# A minibinder against a phage antitermination Q family protein

The binder covered an arginine-rich surface of helix and loop, with a small nonpolar patch, on a phage antitermination Q family protein from Pseudogulbenkiania sp. Every structure and binding outcome described here was computed, and none was measured.

Target sequence: MMMLNDFAGFPVQDRFVSLDGALEKWGGWARGRCGPRYYQCRGLESRYRSGDAKAEAVAAIGAGVPDYVGLEIERVIATLPVWQRDLLVLHYVKRLRKAQITRALAVRFSDFEGHLKQAAHMADNRLLRAGVDIVLKLVL

Starting binder, 72 residues: MSEEKKKFFKEIEDDFEELEEIIENKLDSIRDKLDDSGKLNKKNRKRLKAIGDFWDSFYDGFLDSLEKELNQ

Co-folded model of the target and the binder:
Amino acid sequence: MMMLNDFAGFPVQDRFVSLDGALEKWGGWARGRCGPRYYQCRGLESRYRSGDAKAEAVAAIGAGVPDYVGLEIERVIATLPVWQRDLLVLHYVKRLRKAQITRALAVRFSDFEGHLKQAAHMADNRLLRAGVDIVLKLVL
Amino acid sequence: MSEEKKKFFKEIEDDFEELEEIIENKLDSIRDKLDDSGKLNKKNRKRLKAIGDFWDSFYDGFLDSLEKELNQ
């Protein structure tokens, strides 16, 4: 379906691109701080990836996230249905590959992107209702 | 790691990503066929899972080792 009218002249998928970026920054922040451990993770963690390049990428992604923003994201994600919370944590915080995540959550590999977008929008909507626009605060 | 080595690593990583997509889609297809024939029993689910687990370990292990080698 083609959307002829989008918000502010942008396609609807443009918010997800920015939302994805905001959640990546949250993931970087969470890896370096006290994040809730509210999911089951199967397989190897991204921390087994060696080398200075990985450590540098993690630090750069999380730079500039204020603690109060990170904590609010954590609070809101904890209110999601468990499988959506796990999906966001596995993807953005633990940096598991799509294949590892779909296997751990018992969903089809081809459905990953749809599930990710749904979970991200659920978190975004709850944050917006709480008065926090993470796209504005972390991306723009 | 030099920009030349980063590009080389990225090329290998991209090839692994393509191979992973093929493998995962085929595993889904095999699972569907077994299910349709009534043969997706516990034993066959375990066998298919073992293939995926092996691939995960190989993927991560190979790329981690290559990255370490390029950082020397």

On the binder's first helix, E20, E21, E24, D28 and D32 faced target R97, A99, R103, R108 and F109. On its second helix, D56, Y59 and D60 met target R97, Q100 and R103. Each mutant was made from, and compared with, the best binder so far, called the parent.

## The acidic face and the end of the second helix

W55N/E67T replaced W55, which grazed target R97, and E67, which brushed target S50, A53 and K54. The mutant was predicted to bind worse. Neither new residue held a contact. The old contacts were faint, so the cost may have come from losing the tryptophan's bulk within the binder.

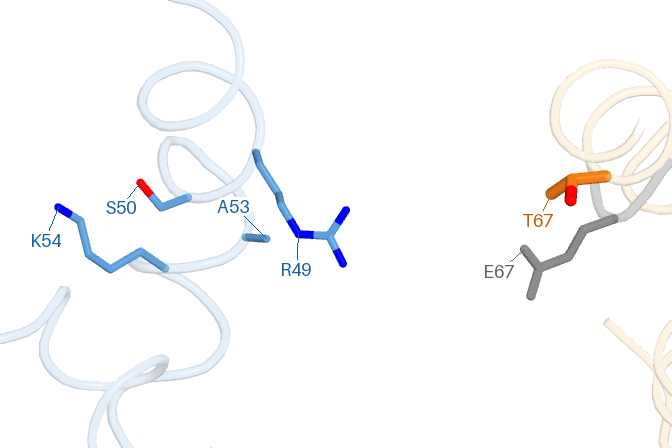
E67T near target R49, S50, A53 and K54, with the old side chain gray, the new one orange and target residues blue. Dashes in these pictures mark polar contacts in a single prediction; the text goes by what most predictions agree on, which may be fewer bonds.

N25L/E67Y/N71L changed light contacts: N25 with target F109, E67 with target S50, A53 and K54, and N71 with target G51 and D52. Modelled binding was essentially unchanged. The pose shifted, L25 settled against F109, and Y67 and L71 made no lasting contact. A nonpolar gain may have been offset elsewhere.

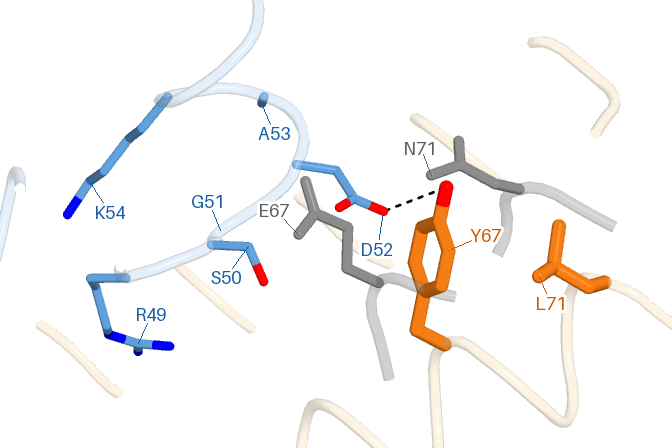
E67Y/N71L beside target R49 through K54.

E20D/N25D/Y59R altered E20, which bridged to target R97 and lay against A99, along with N25 near target F109 and Y59 against R97. The model suggested that this greatly hindered recognition. No reliable pose emerged, and an arginine at 59 would plausibly repel R97, though the changes were not separated.

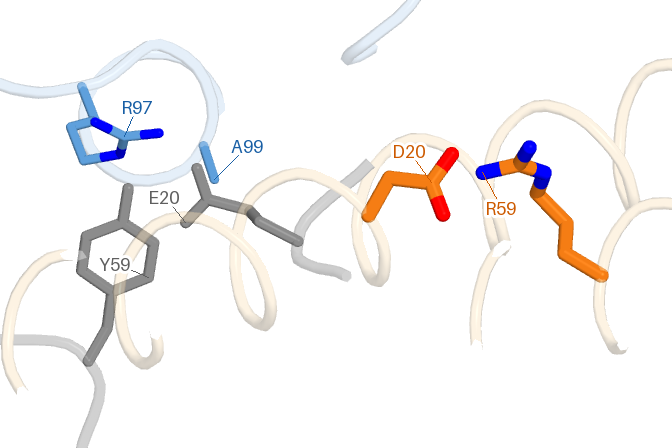
E20D/Y59R with target R97 and A99.

E20Y/K49R replaced the same salt-bridging glutamate and a lysine that had no stable target contact. The computed call was strongly unfavorable. The binder could not be placed with confidence, probably because tyrosine is bulky and has no charge to pair with target R97.

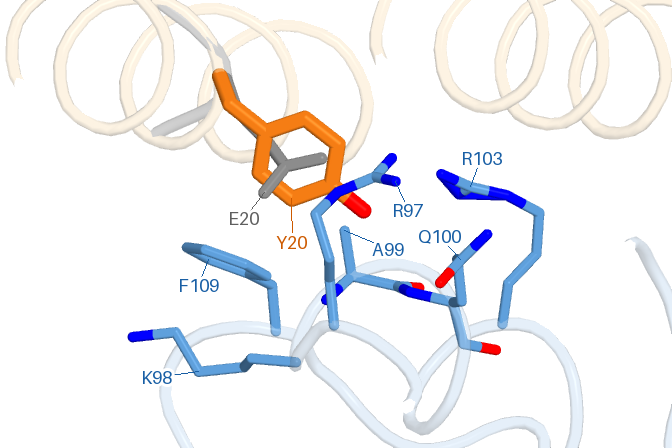
E20Y laid onto the parent's pose, with target R97, K98, A99, Q100, R103 and F109.

E20N/D56E/D64S changed E20, beside target R97 and A99; D56, which paired with target R97 and R103 and touched Q100; and D64, which skimmed target S50. The mutant was expected to bind far worse. Its position was uncertain, and neutralizing residue 20 was a likely contributor.

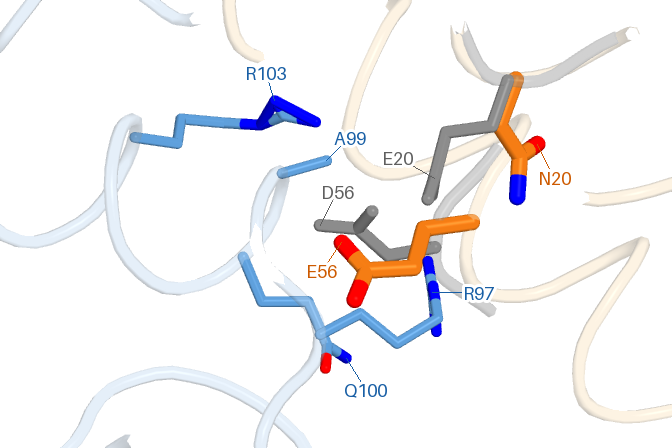
E20N/D56E laid onto the parent's pose, with target R97, A99, Q100 and R103.

D53N/E67K removed acids at the margins, D53 just reaching target R103 and E67 just reaching target S50, A53 and K54. Predicted binding stayed about the same. N53 still brushed R103 and K67 brushed A53, while binder D56 stopped resting against target Q100. Neither charge seemed essential in this parent.

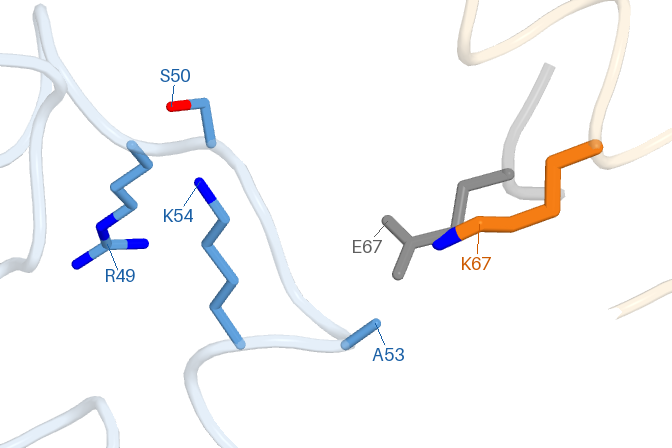
E67K near target R49, S50, A53 and K54.

G52K/E67P changed G52, in slight contact with target R103, and the peripheral E67. The model suggested severely hindered recognition and gave no dependable pose. Lysine may have crowded or repelled R103, and proline may have disrupted the second helix.

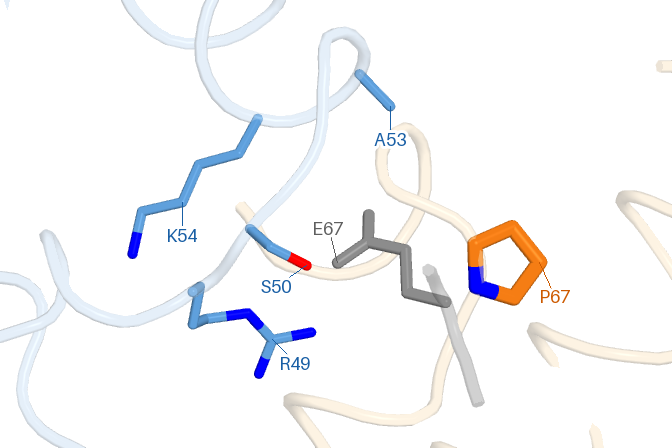
E67P laid onto the parent's pose, with target R49, S50, A53 and K54.

## Around target R97 and R103

E20D/D56T/D64K altered E20 and D56, both partners of target R97, and D64 near target S50. The predicted effect was strongly unfavorable, and the complex was unresolved. Shortening one acid while removing its neighbor probably left R97 poorly matched.

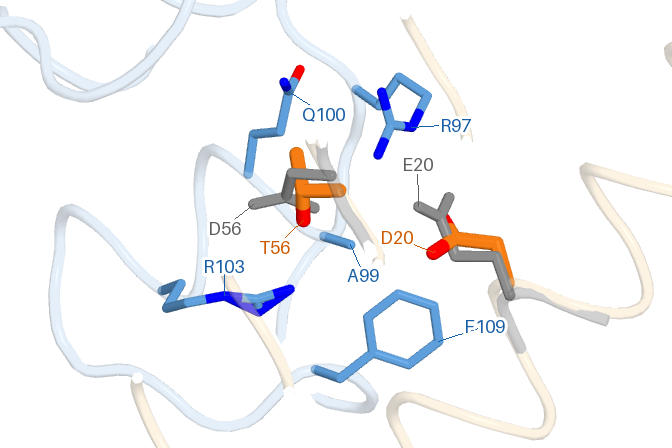
E20D/D56T laid onto the parent's pose, with target R97, A99, Q100, R103 and F109.

Y59L/E67G replaced the ring lying against target R97 and the glutamate near target S50, A53 and K54. The mutant was predicted to bind far worse, with no trustworthy placement. Leucine lacks the flat aromatic face that suits arginine, and glycine can loosen a helix, so either may have contributed.

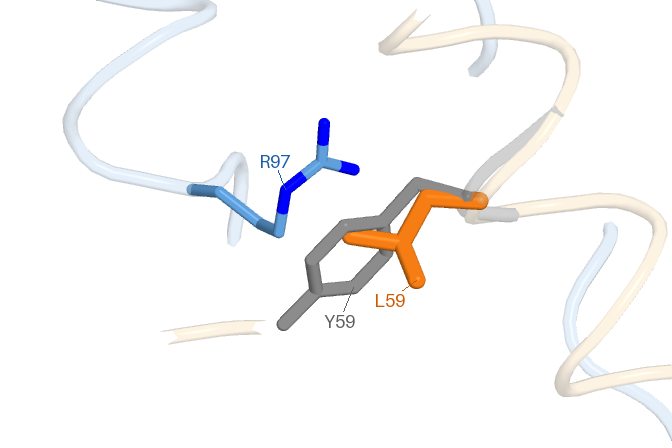
Y59L laid onto the parent's pose, with target R97.

E20D/E24M shortened E20, at target R97 and A99, and replaced E24, which bridged to target R103 and rested on A99 and F109. The mutant showed poorer predicted binding. D20 kept its salt bridge but lost A99, while M24 contacted A99, R103 and F109 without charge pairing. Reduced reach at 20 was a plausible cause, though not an isolated one.

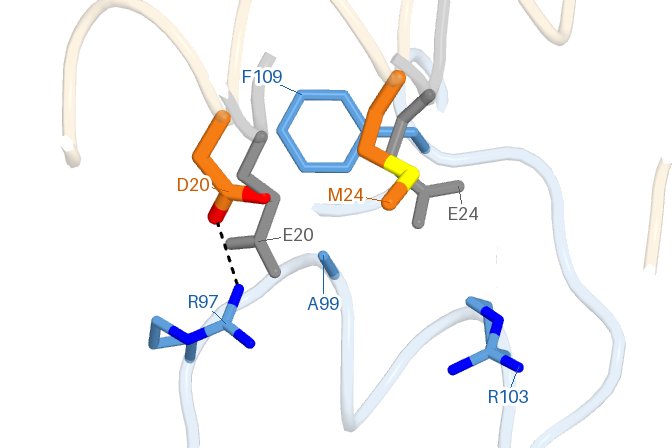
E20D/E24M with target R97, A99, R103 and F109.

E24Y/D53E/Y59D changed E24, amid target A99, R103 and F109, together with D53 near R103 and Y59 against R97. The model suggested much weaker recognition and could not settle on a pose. Losing the ring at 59 may have been costly, as may putting a tyrosine hydroxyl into the nonpolar patch.

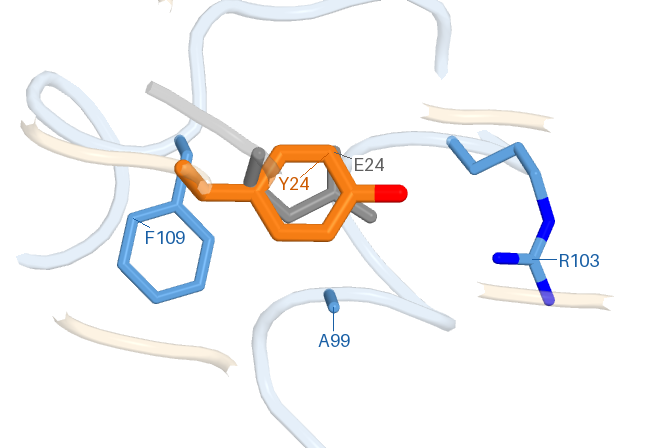
E24Y with target A99, R103 and F109.

G52A/F58I altered the glycine grazing target R103 and a phenylalanine without consistent target contact. The computed call was unfavorable. The pose was too uncertain for contacts to explain this, but F58 may have supported the binder's own fold.

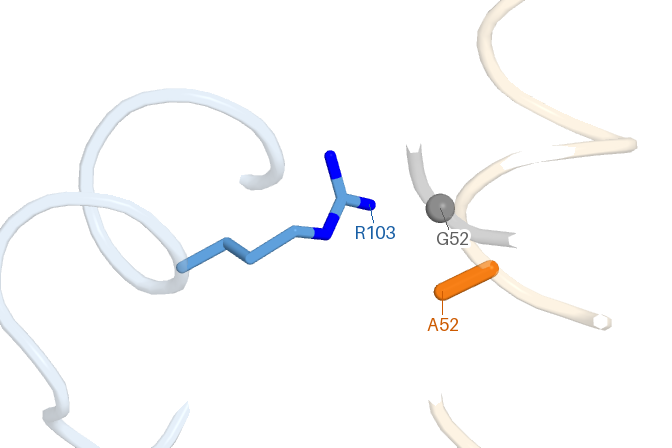
G52A beside target R103.

## From the rim to target A99 and F109

E13D/K68E changed residues that did not regularly touch the target. The mutant was expected to bind about equally. D13 brushed target K54 and binder N25 leaned on target F109, apparently to little effect. The starting design remained the parent.

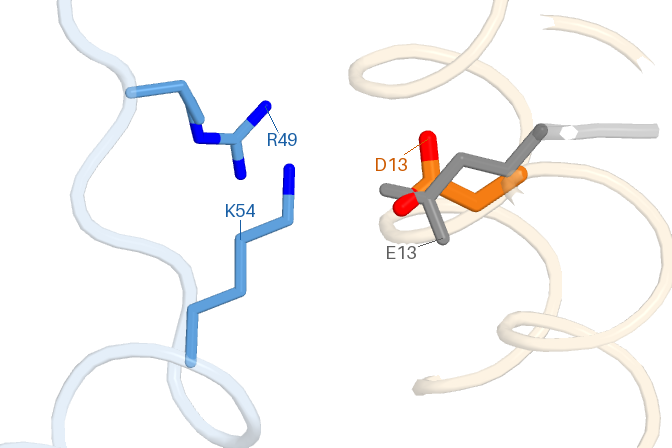
E13D with target R49 and K54.

F9Y/E24F replaced F9, which had no stable target contact, and E24, which bridged to target R103 beside A99 and F109. The mutant showed better predicted binding and became the parent. F24 nestled against A99, R103 and F109, while Y9 only grazed target R49. As the pose shifted, binder N25 met F109 and binder D28 hydrogen-bonded to target S110, although binder D56 lost its bridge to R103 and binder K49 approached that like charge. A nonpolar ring probably suited this patch, but its effect was not separated from that of F9Y.

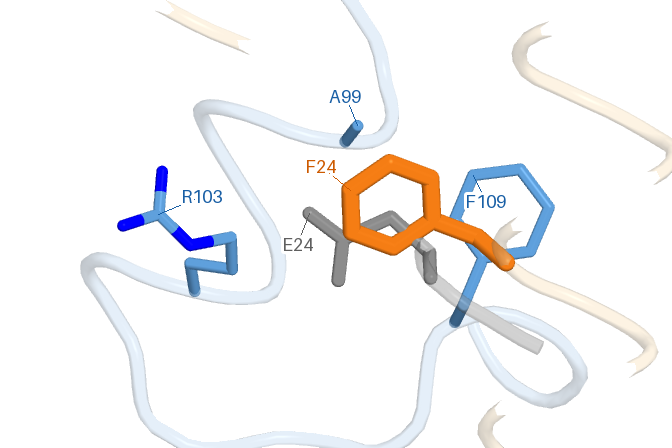
E24F with target A99, R103 and F109.

D56Y/D64Y removed D56's bonds to target R97 and Q100 and the salt bridge that D64 now made with target R49. The model suggested hindered recognition. Y56 lay against target A99 and R103 and hydrogen-bonded to the A99 backbone. The binder moved, pairing its E13 with target K54 but parting F24 from R103 and breaking D28's bond to the target F109 backbone. The bulky Y56 may have displaced better contacts.

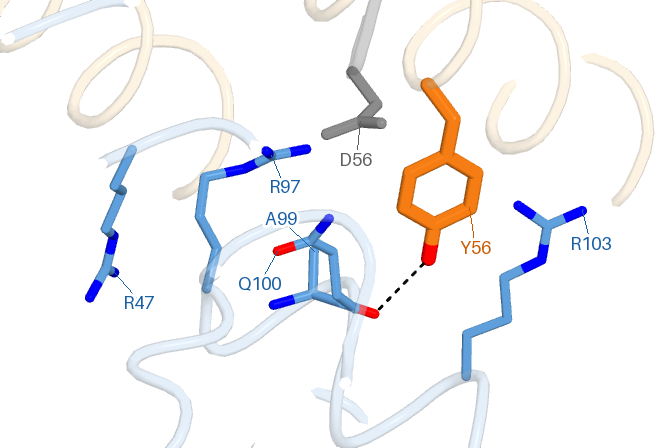
D56Y with target R47, R97, A99, Q100 and R103.

E21K/D56Y combined the same replacement of D56 with a charge reversal at E21, which paired with target K98 and touched F109. The predicted effect was strongly unfavorable, and no convincing pose remained. Since the other D56Y mutant had kept a pose, repulsion between K21 and K98 likely added to the damage.

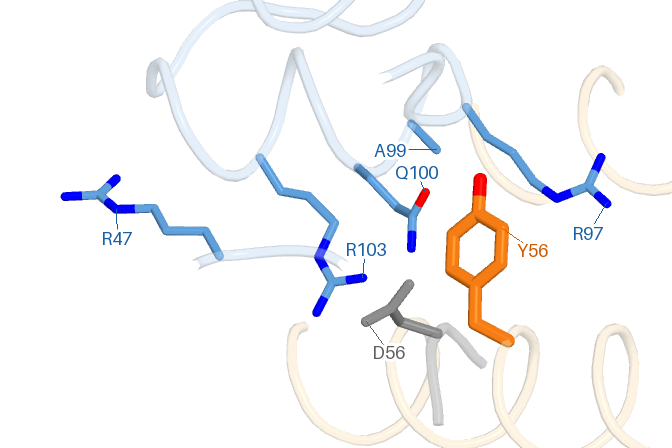
D56Y among target R47, R97, A99, Q100 and R103.

## Along the target from R97 to S110

N25L/D60E changed N25, against target F109, and D60, bonded to target R97 and Q100. The mutant was predicted to bind better, and both changes were carried forward. L25 covered target F109 and S110, and E60 kept the aspartate's bonds, while binder D56 eased away from Q100. Leucine plausibly extended the nonpolar contact beside binder F24. However, N25L had appeared in a neutral mutant earlier, so its surroundings or the longer acid may have mattered.

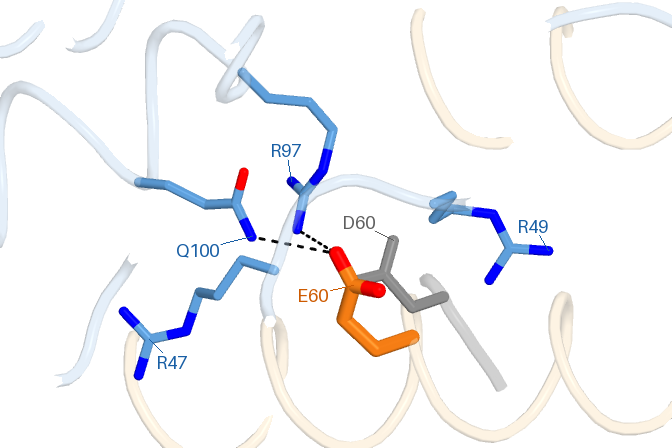
D60E with target R47, R49, R97 and Q100.

E20K/D53Q replaced E20, paired with target R97, and D53, by now paired with target R103. The mutant showed far poorer modelled binding and could not be reliably positioned. It probably lost both salt bridges and set a positive charge against R97.

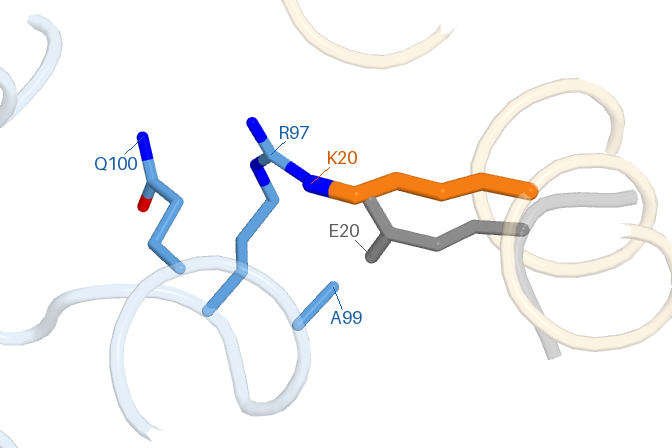
E20K laid onto the parent's pose, with target R97, A99 and Q100.

D28E/G52A/D56S altered D28, which touched target R108 and F109 and hydrogen-bonded to S110; G52, near target R103; and D56, bonded to target R97 and Q100. The model suggested enhanced recognition, and all three changes were kept. E28 retained the S110 bonds and added a salt bridge to R108 and a hydrogen bond to the F109 backbone. A52 only skimmed R103, as S56 did R97 and R103. Glutamate's extra reach may have outweighed the bonds lost at 56, although no change was tested alone.

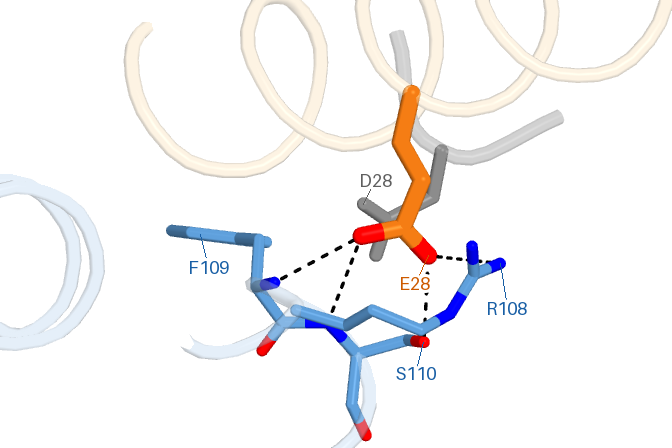
D28E with target R108, F109 and S110.

## The whole interface

This last mutant was the best overall, carrying F9Y/E24F/N25L/D28E/G52A/D56S/D60E. It was predicted to bind far better than the starting design, with a confidently modelled interface.

Final binder: MSEEKKKFYKEIEDDFEELEEIIFLKLESIRDKLDDSGKLNKKNRKRLKAIADFWSSFYEGFLDSLEKELNQ

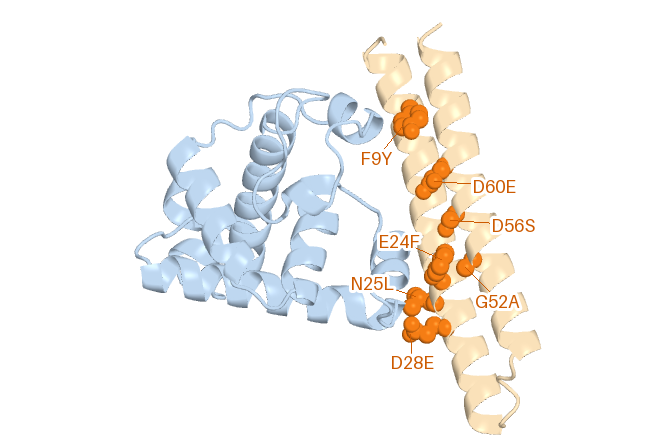
The final complex, with the target pale blue, the binder pale orange and side chains that differ from the start as orange spheres.

The predictions favored a nonpolar center surrounded by acids. At the center, binder F24 and L25 covered the patch around target A99 and F109. On one side, binder E20 and E60 paired with target R97, and the ring of Y59 lay against it. On the other, binder E28 reached target R108 and the backbone of F109 and S110, with binder D32 also pairing with R108. Binder E21 and D53 matched target K98 and R103, respectively.

Because changes always came in groups, preferences at single positions remained inferences. Binder position 56 tolerated a small serine, and position 67 had no essential contact. The predictions favored keeping glutamate at 20 and tyrosine at 59, since every mutant that replaced either fared worse. They also favored avoiding positive charges at 20, 21, 52 and 59, a bulky ring at 56, and proline or glycine substitutions in the second helix.